Shaping a nanobody to a helical site on an Actinomycetota protein

An arginine, flanked in sequence by an isoleucine and an aspartate, stands out on the largely helical site we are considering. It belongs to our target, an unannotated protein from Actinomycetota, possibly a single domain of it. Our binder is a nanobody. Nothing here has been tested in the laboratory: structures and outcomes alike are a model's predictions.

Target sequence: MRVVLDTNVFVSAAIQNGASHQIVDHLIRDNSDELVICYEILSELRDVLVSRPRLRKWISLDDAELYVEMIQLRFNFVPNPTDIIPISRDSDDDFILALAQRERADYVVSGDKDLLVLQIPELSIVTPAEFVTILKRNS

Starting nanobody: QVQLQESGGGLVQPGGSLRLSCAASGDTRLLYDRGWYRQSPGKQRELVATISVLYFTNHVYSVKGRFTISRENAKNAWYLQMNSLKPEDTGVYYCHAEDIFNRESWGQGTQVTVSS

A model of the two together, with the target as the first chain:
């Protein structure tokens, strides 16, 4: 399966042992499923985990930088999307959709309700909990 | 690749404690999982505990609450604190690591003996 993760899925995986953690752990350990990622997503992840002081109670700066470096080293990156069509209220959501559609992803994993209500041909938009269920059926 | 070296094994009475250490050298930035396995006489090697780059831990049921895994990034090391030791904990303990490319590394093993 080819999957796009919302930046918040990466953030949640780093600080909480839940569905987002299981997804990122699976993608790091198992080569059967492919993460679709571009450098804009990595840059946003770094800005959240490294630059925001409130996250220090959940993850140290050194561990946040190690995690971001691990993502950069583990995965292959595609170009940032251009020519983004505004489909939703939020330009960050439009960016994720543009990436997923250009790269022909099977799934977008997000908790964002504005994304989750969209019906896009050949693209399933699911919550982290729903995607964990899908991974278990296909394992 | 990384090289792993265990230390801290030995002989201890039931109810006692030991602390095992694993020192890693080489390209430790690629390590994703760090852990401990053990092999008791006449049994297969089994997982004891793991700690990920994200500090999430997993323990086998028989040691949960008695053993604690931890890591120290500055020394490229991780530890197994073993409390309330039982004779059934006797075996050779191996440190283990897995990197982000699924390459595994093993230590040479350290003997732990729990006996009266």
């Amino acid at each position: 399966m080819r999957v796009v993760l919302d930046t918040n899925v990466f953030v949640s995986a780093a600080i909480q042992n839940g569905a987002s953690h299981q997804i990122v752990d699976h993608l790091i350990r198992d080569n059967s499923d492919e993460l679709v990622i571009c450098y804009e997503i990595l840059s946003e992840l770094r800005d959240v985990l490294v630059s925001r002081p409130r996250l220090r109670k959940w993850i140290s700066l050194d561990d946040a930088e190690l995690y971001v470096e691990m993502i950069q080293l583990r995965f292959n990156f595609v170009p940032n999307p251009t020519d983004i069509i505004p489909i939703s209220r939020d330009s960050d959501d439009d960016f994720i959709l543009a990436l997923a559609q250009r790269e022909r992803a099977d799934y977008v994993v997000s908790g964002d309700k504005d994304l989750l209500v969209l019906q896009i041909p050949e693209l399933s938009i699911v919550t982290p909990a729903e995607f964990v269920t899908i991974l278990k059926r296909n394992s | 690749q990384v090289q792993l070296q265990e230390s801290g094994g030995g002989l201890v009475q039931p109810g006692g404690s030991l602390r095992l250490s694993c020192a890693a050298s080489g390209d430790t930035r690629l390590l994703y999982d760090r852990g401990w396995y053990r092999q008791s006489p006449g049994k297969q090697r089994e997982l004891v505990a793991t700690i990920s780059v994200l500090y999430f831990t997993n323990h086998v049921y028989s040691v949960k609450g008695r053993f604690t895994i931890s890591r120290e990034n500055a020394k490229n090391a991780w530890y197994l604190q073993m409390n309330s030791l039982k004779p059934e904990d006797t075996g050779v303990y191996y440190c283990h690591a897995e990197d982000i490319f699924n390459r595994e590394s093993w230590g040479q093993g350290t003997q732990v003996t729990v006996s009266s």

Numbering runs sequentially along each chain, rather than following an antibody scheme. That arginine is target R29; the binder has its own R29, so watch whose residue is whose. Each variant makes one replacement in the current lead, initially the starting nanobody, and is compared with it.

What happens if the binder's R29, in CDR1, becomes histidine, R29H? Prediction: the replacement is neutral. The arginine forms a salt bridge with target E69, whereas the shorter, mostly uncharged histidine keeps no lasting contact. That bridge appears dispensable in this setting. The starting design remains the current lead.

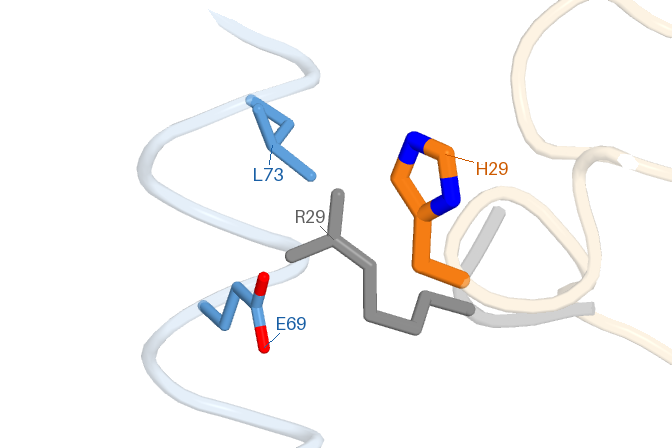
Binder R29H near target E69 and L73, with the old side chain gray, the new one orange and target residues blue. Dashes in these pictures mark polar contacts in a single prediction; the text goes by what most predictions agree on, which may be fewer bonds.

What does F56Y do in CDR2? Prediction: this too is neutral. The phenylalanine lies against target Q16, N17 and H21. Tyrosine preserves that packing and adds hydrogen bonds to the backbone of Q16 and N17, while binder I100 picks up target I28. The ring seems to matter more than the added hydroxyl, and we keep phenylalanine.

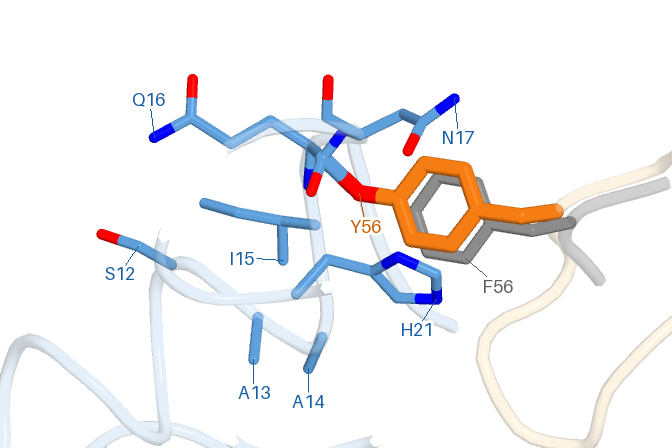
Binder F56Y beside target A14, I15, Q16, N17 and H21.

How about L30R, in CDR1? Prediction: the effect is neutral. The leucine only grazes target L73; the arginine takes over the salt bridge to target E69 from binder R29, and the pose shifts. CDR3 gains packing on target L66, E69 and L73, but binder Y32 loses its hydrogen bond to target D25 and its contact with target R29. Gains and losses plausibly cancel, and the current lead stands.

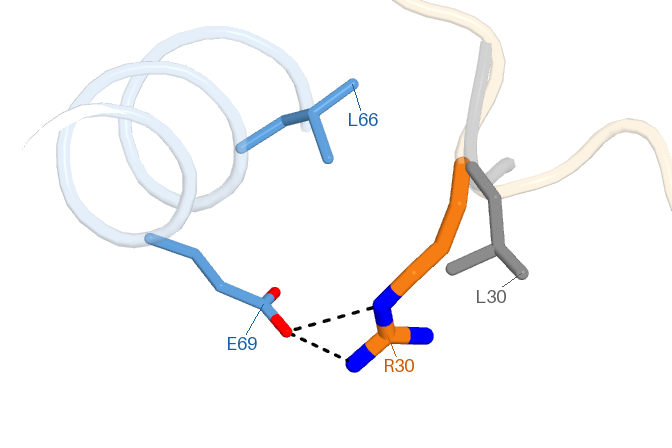
Binder L30R with target L66 and E69, the old binder superimposed on the new pose.

Now take D33Q, also in CDR1: what would you expect? Prediction: it is strongly beneficial. The aspartate's salt bridge to target R29 gives way to a glutamine that merely brushes target D25 and R29. Binder N102 gains hydrogen bonds to target N31 and the I28 backbone, and binder F56 reaches target I15, although binder Y32 leaves target M70 and framework N73 loses its bond to target D63. Removing a negative charge near target D25 may be worth more than the bridge. This variant becomes the current lead.

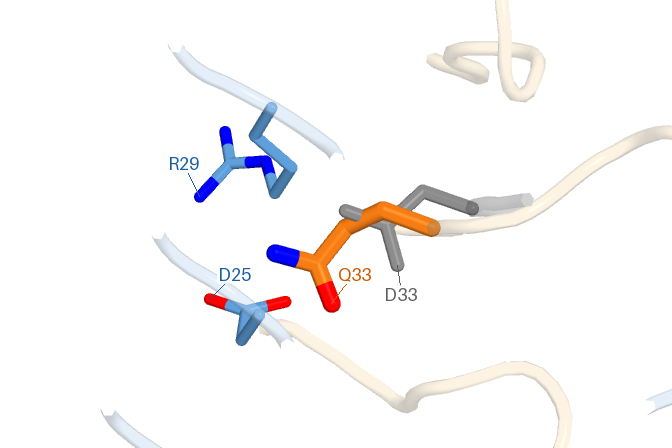
Binder D33Q next to target D25 and R29.

What follows from R103G in CDR3? Prediction: the replacement is strongly deleterious. Neither residue holds a steady contact with the target, yet the neighboring binder N102 loses its hydrogen bonds to target N31 and the backbone of I28 and R29. Glycine's flexibility may loosen the loop that presents N102. We retain the arginine.

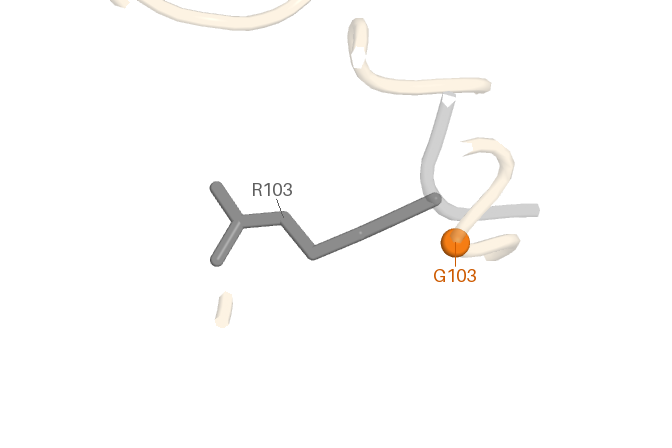
Binder R103G, with no target residue close enough to be drawn.

And if we make Y32R in CDR1? Prediction: a strongly deleterious change. The tyrosine hydrogen-bonds to target D25 and rests against D25, I28 and R29. With arginine, the model cannot place the binder reliably. Arginine could in principle pair with D25, but it probably lacks the shape to cover this patch and brings a positive charge close to target R29. Tyrosine stays.

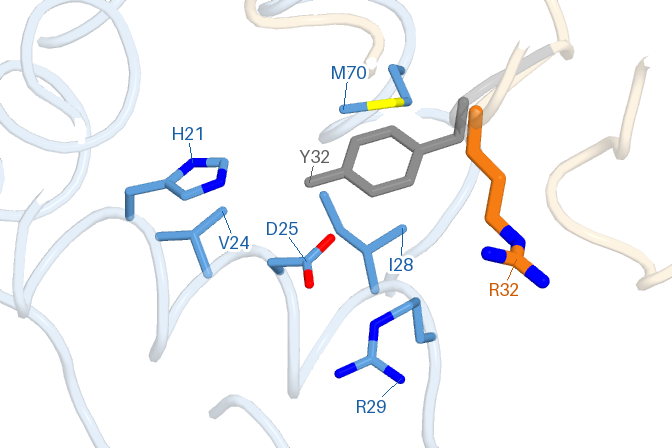
Binder Y32R among target H21, D25, I28, R29 and M70.

What comes of N102D, in CDR3? Prediction: it is strongly deleterious. The asparagine lies against target R29 and hydrogen-bonds to target N31 and the backbone of I28 and R29; with aspartate, no dependable pose emerges. The two are similar in size, but aspartate's side chain cannot donate hydrogen bonds, and its charge would likely be unwelcome near backbone carbonyls and target D30. It is not carried forward.

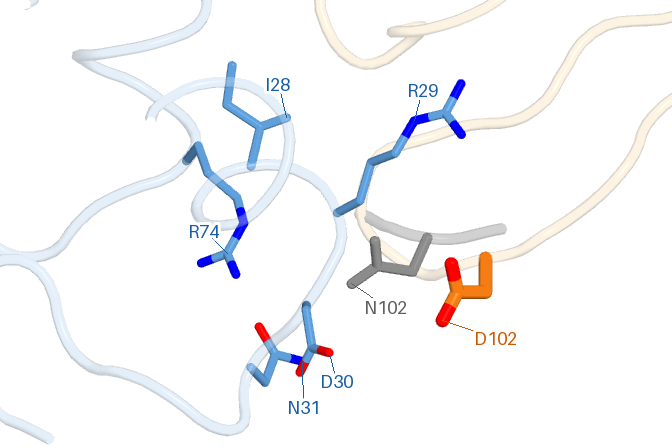
Binder N102D near target I28, R29, D30 and N31.

Staying in CDR3, how does E98S fare? Prediction: the variant is beneficial. The glutamate forms a salt bridge with target R29, while serine has no persistent contact, and binder N102 also gives up its bonds to target I28 and N31. These losses do not explain the improvement. As at position 33, shedding an acid may suit a surface that carries target D25 and D30. E98S joins D33Q in the current lead.

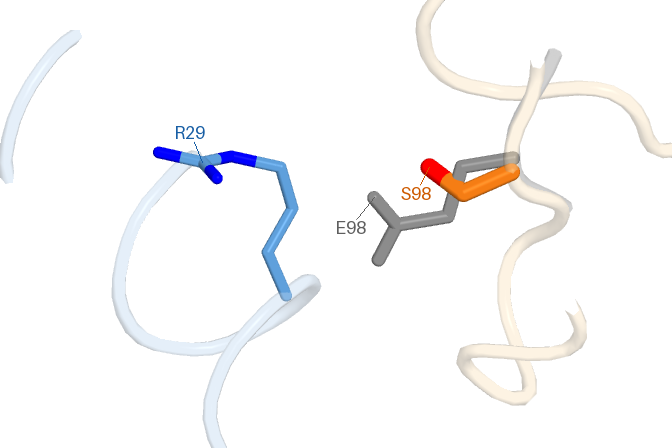
Binder E98S and target R29.

What do you make of Y55W in CDR2? Prediction: this one is strongly deleterious. The tyrosine scarcely meets target D63, whereas tryptophan both packs against it and hydrogen-bonds to it; meanwhile binder L30 comes away from target L73. The larger ring may disturb how the binder sits, though the contacts give no clear cause. We keep tyrosine.

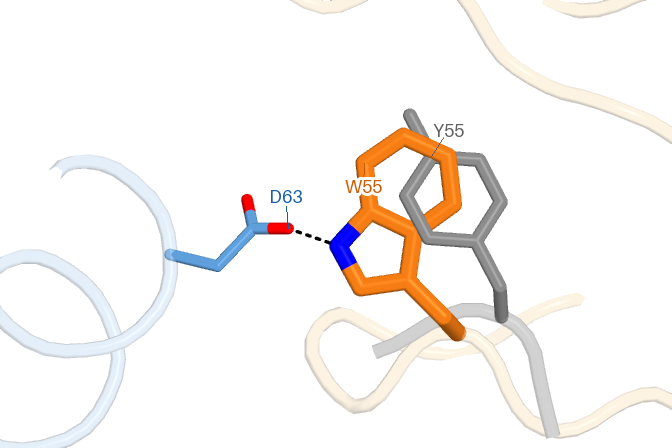
Binder Y55W beside target D63.

What about V53L, in the same loop? Prediction: the replacement is deleterious. Both side chains pack against target L66 and M70. With leucine, binder F101 gains target R74, but CDR1 suffers: binder R29 loses target E69, L30 loses target L73, and Q33 loses target R29. The longer side chain perhaps props the binder away from the surface, so valine remains.

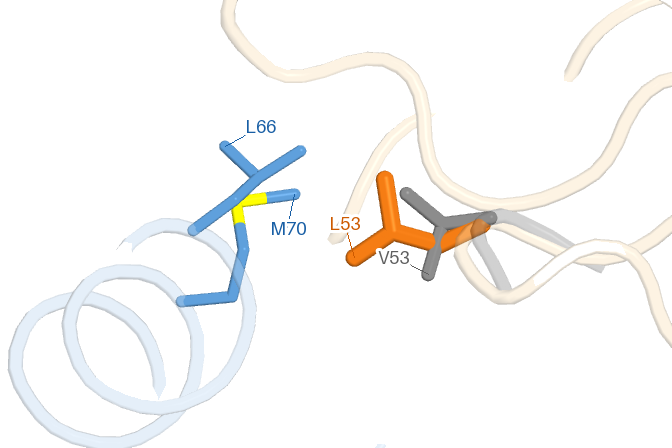
Binder V53L against target L66 and M70.

Move one residue back: what does S52N do? Prediction: it is beneficial. The serine makes only glancing contact with target H21, and asparagine forms a hydrogen bond to it. Its longer reach probably supplies the histidine with a polar partner without upsetting the surrounding contacts. The current lead now carries D33Q, E98S and S52N.

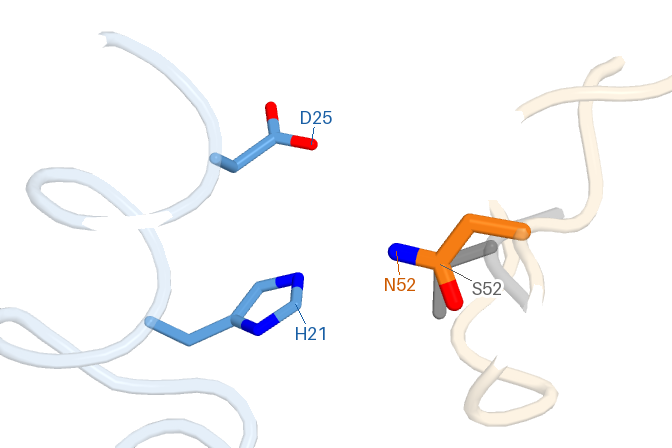
Binder S52N near target H21 and D25.

Elsewhere in CDR2, what is the effect of T57N? Prediction: strongly deleterious. The threonine just skims target N17; the asparagine instead lies against target W58. Binder L54 trades target A14 for H21 and V24, and binder N52 gains a bond to target D25, while binder F56 loses target I15 and binder L30 loses target L73. Threonine's branched side chain may help hold the loop in a more favorable arrangement. The current lead is unchanged.

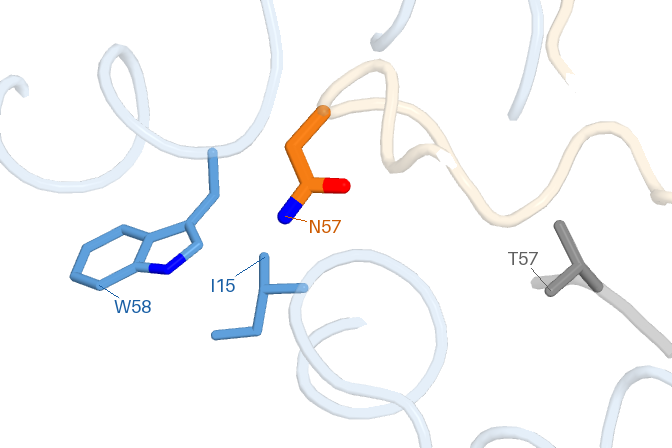
Binder T57N with target I15 and W58, the old binder superimposed on the new pose.

Back in CDR1, how does Y32V turn out? Prediction: it is strongly deleterious. Valine has no hydroxyl for target D25 and little reach toward I28 and R29, and the model finds no trustworthy placement for the binder. Since neither a long charged residue nor a small hydrophobic one substitutes, the site probably needs tyrosine's ring, its hydroxyl or both. Y32 stays.

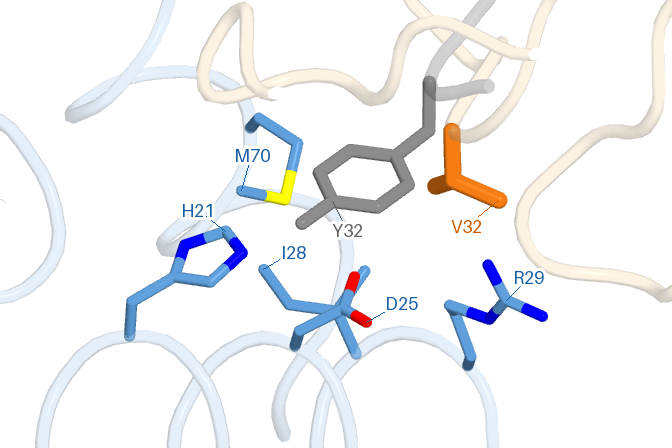
Binder Y32V among target H21, D25, I28, R29 and M70.

What if binder R29 becomes tyrosine, R29Y? Prediction: the change is deleterious. The salt bridge to target E69 disappears, the ring makes only faint contact with target L66 and M70, and binder I100 loses target L73. Histidine gave up the same bridge without penalty in the starting design, so tyrosine's bulk, or the altered background, may be responsible. We keep arginine.

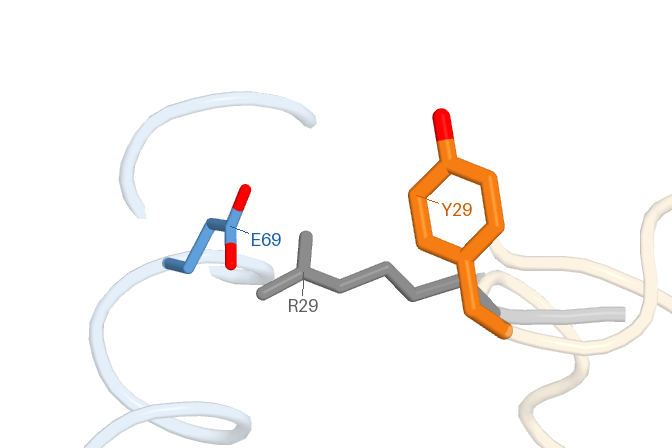
Binder R29Y and target E69.

Where does Y55M leave us in CDR2? Prediction: this variant is deleterious. The tyrosine's light touch on target D63 is lost, and methionine finds no stable partner. With tryptophan also worse, tyrosine may help shape the loop, but its sparse contacts leave the preference unexplained. The current lead holds.

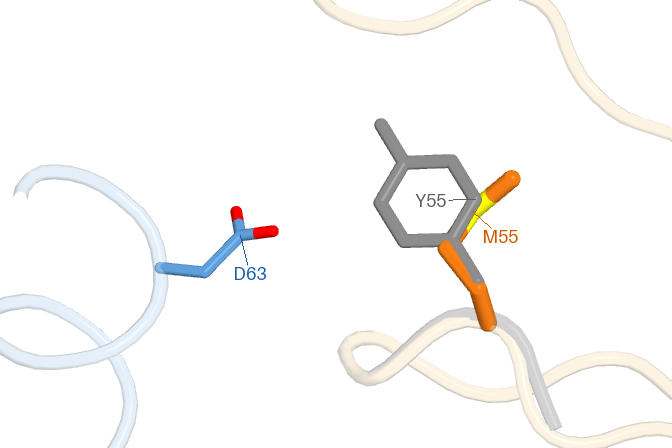
Binder Y55M beside target D63.

Next door, what happens with F56S? Prediction: the effect is strongly deleterious. In the current lead, phenylalanine spreads across target A14, I15, Q16, N17 and H21. Serine hydrogen-bonds to N17 and H21 but packs only against H21. Binder N73 regains its bond to target D63, while binder L30 and N102 lose packing on target L73 and R29, respectively. Polar bonds apparently cannot make up for the surface the ring covers, and phenylalanine stays.

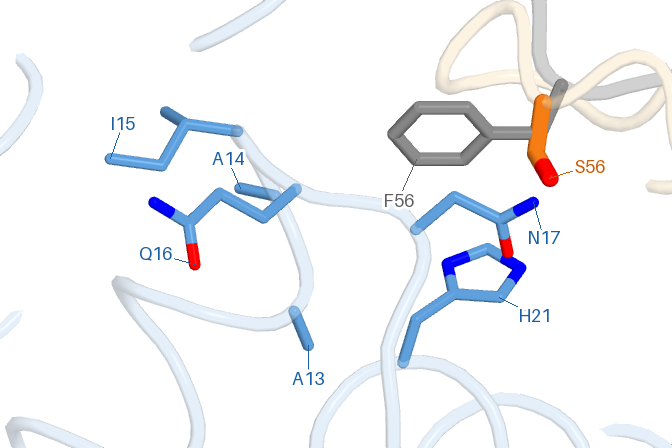
Binder F56S beside target A14, I15, Q16, N17 and H21.

And F56Q, with a longer polar side chain? Prediction: again strongly deleterious. Glutamine hydrogen-bonds to target H21 and the backbone of A13 and Q16, yet its packing shrinks to H21 alone, and binder N52 loses its own bond to that histidine. Tyrosine was tolerated here, which suggests that the aromatic ring is what counts. F56 is retained.

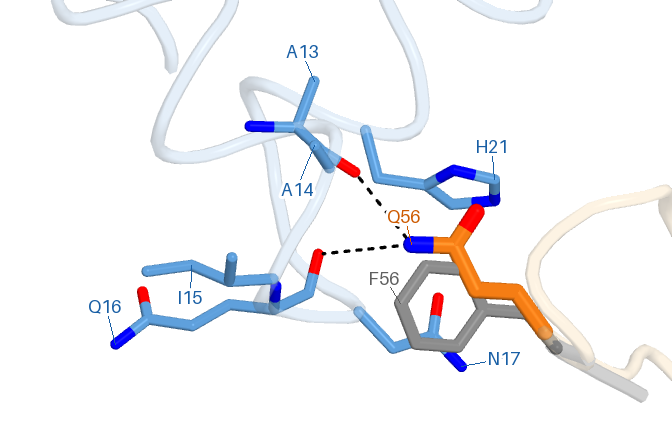
Binder F56Q beside target A13, Q16, N17 and H21.

What does Q33W do in CDR1? Prediction: it is neutral. The glutamine now rests on target R29, and tryptophan extends that contact to D25 and I28. Binder Y32 exchanges target R29 for M70; in CDR3, F101 gains target R74 and N102 bonds to the target I28 backbone, but I100 loses target L73. Two very different uncharged residues perform alike, consistent with the earlier gain coming from removal of the acid. Glutamine stays.

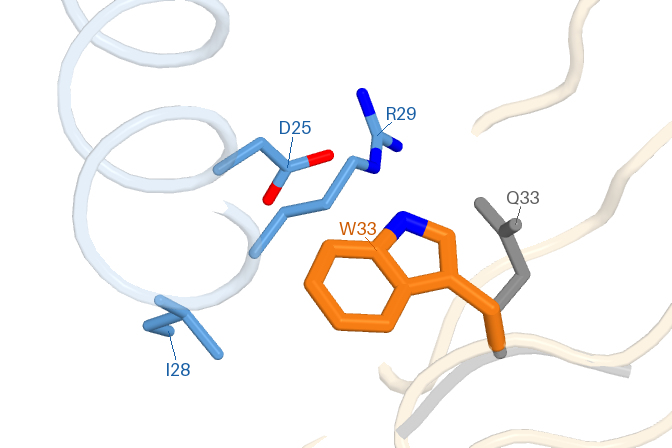
Binder Q33W against target D25, I28 and R29.

The best design overall therefore carries D33Q, S52N and E98S. It is predicted to be far better than the starting nanobody, and its interface is modelled with confidence.

Final nanobody: QVQLQESGGGLVQPGGSLRLSCAASGDTRLLYQRGWYRQSPGKQRELVATINVLYFTNHVYSVKGRFTISRENAKNAWYLQMNSLKPEDTGVYYCHASDIFNRESWGQGTQVTVSS

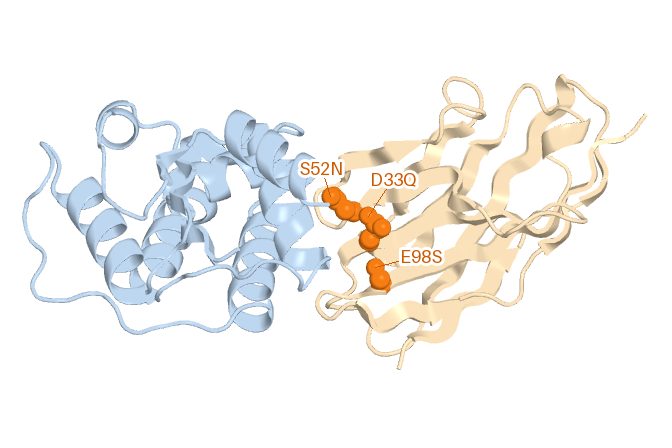
The final complex, with the target pale blue, the binder pale orange and the side chains that differ from the start as orange spheres.

So what does this target want from a binder? The predictions favor tyrosine at binder position 32, against target D25, I28 and R29, and an aromatic ring at 56, over the target's A14 to N17 stretch and H21. They favor asparagine at 52 for target H21, asparagine at 102 for the backbone of target R29, and compact valine at 53 for target L66 and M70. Binder I100, never varied, covers target I28, M70, L73 and R74. Binder Y55, T57 and R103 are worth keeping despite little direct contact.

The predictions disfavor acids at binder positions 33, 98 and 102, however inviting target R29 looks as a partner. They also argue against tyrosine at 29, extra bulk at 53 or 55, glycine at 103, and trading the ring at 56 for hydrogen bonds.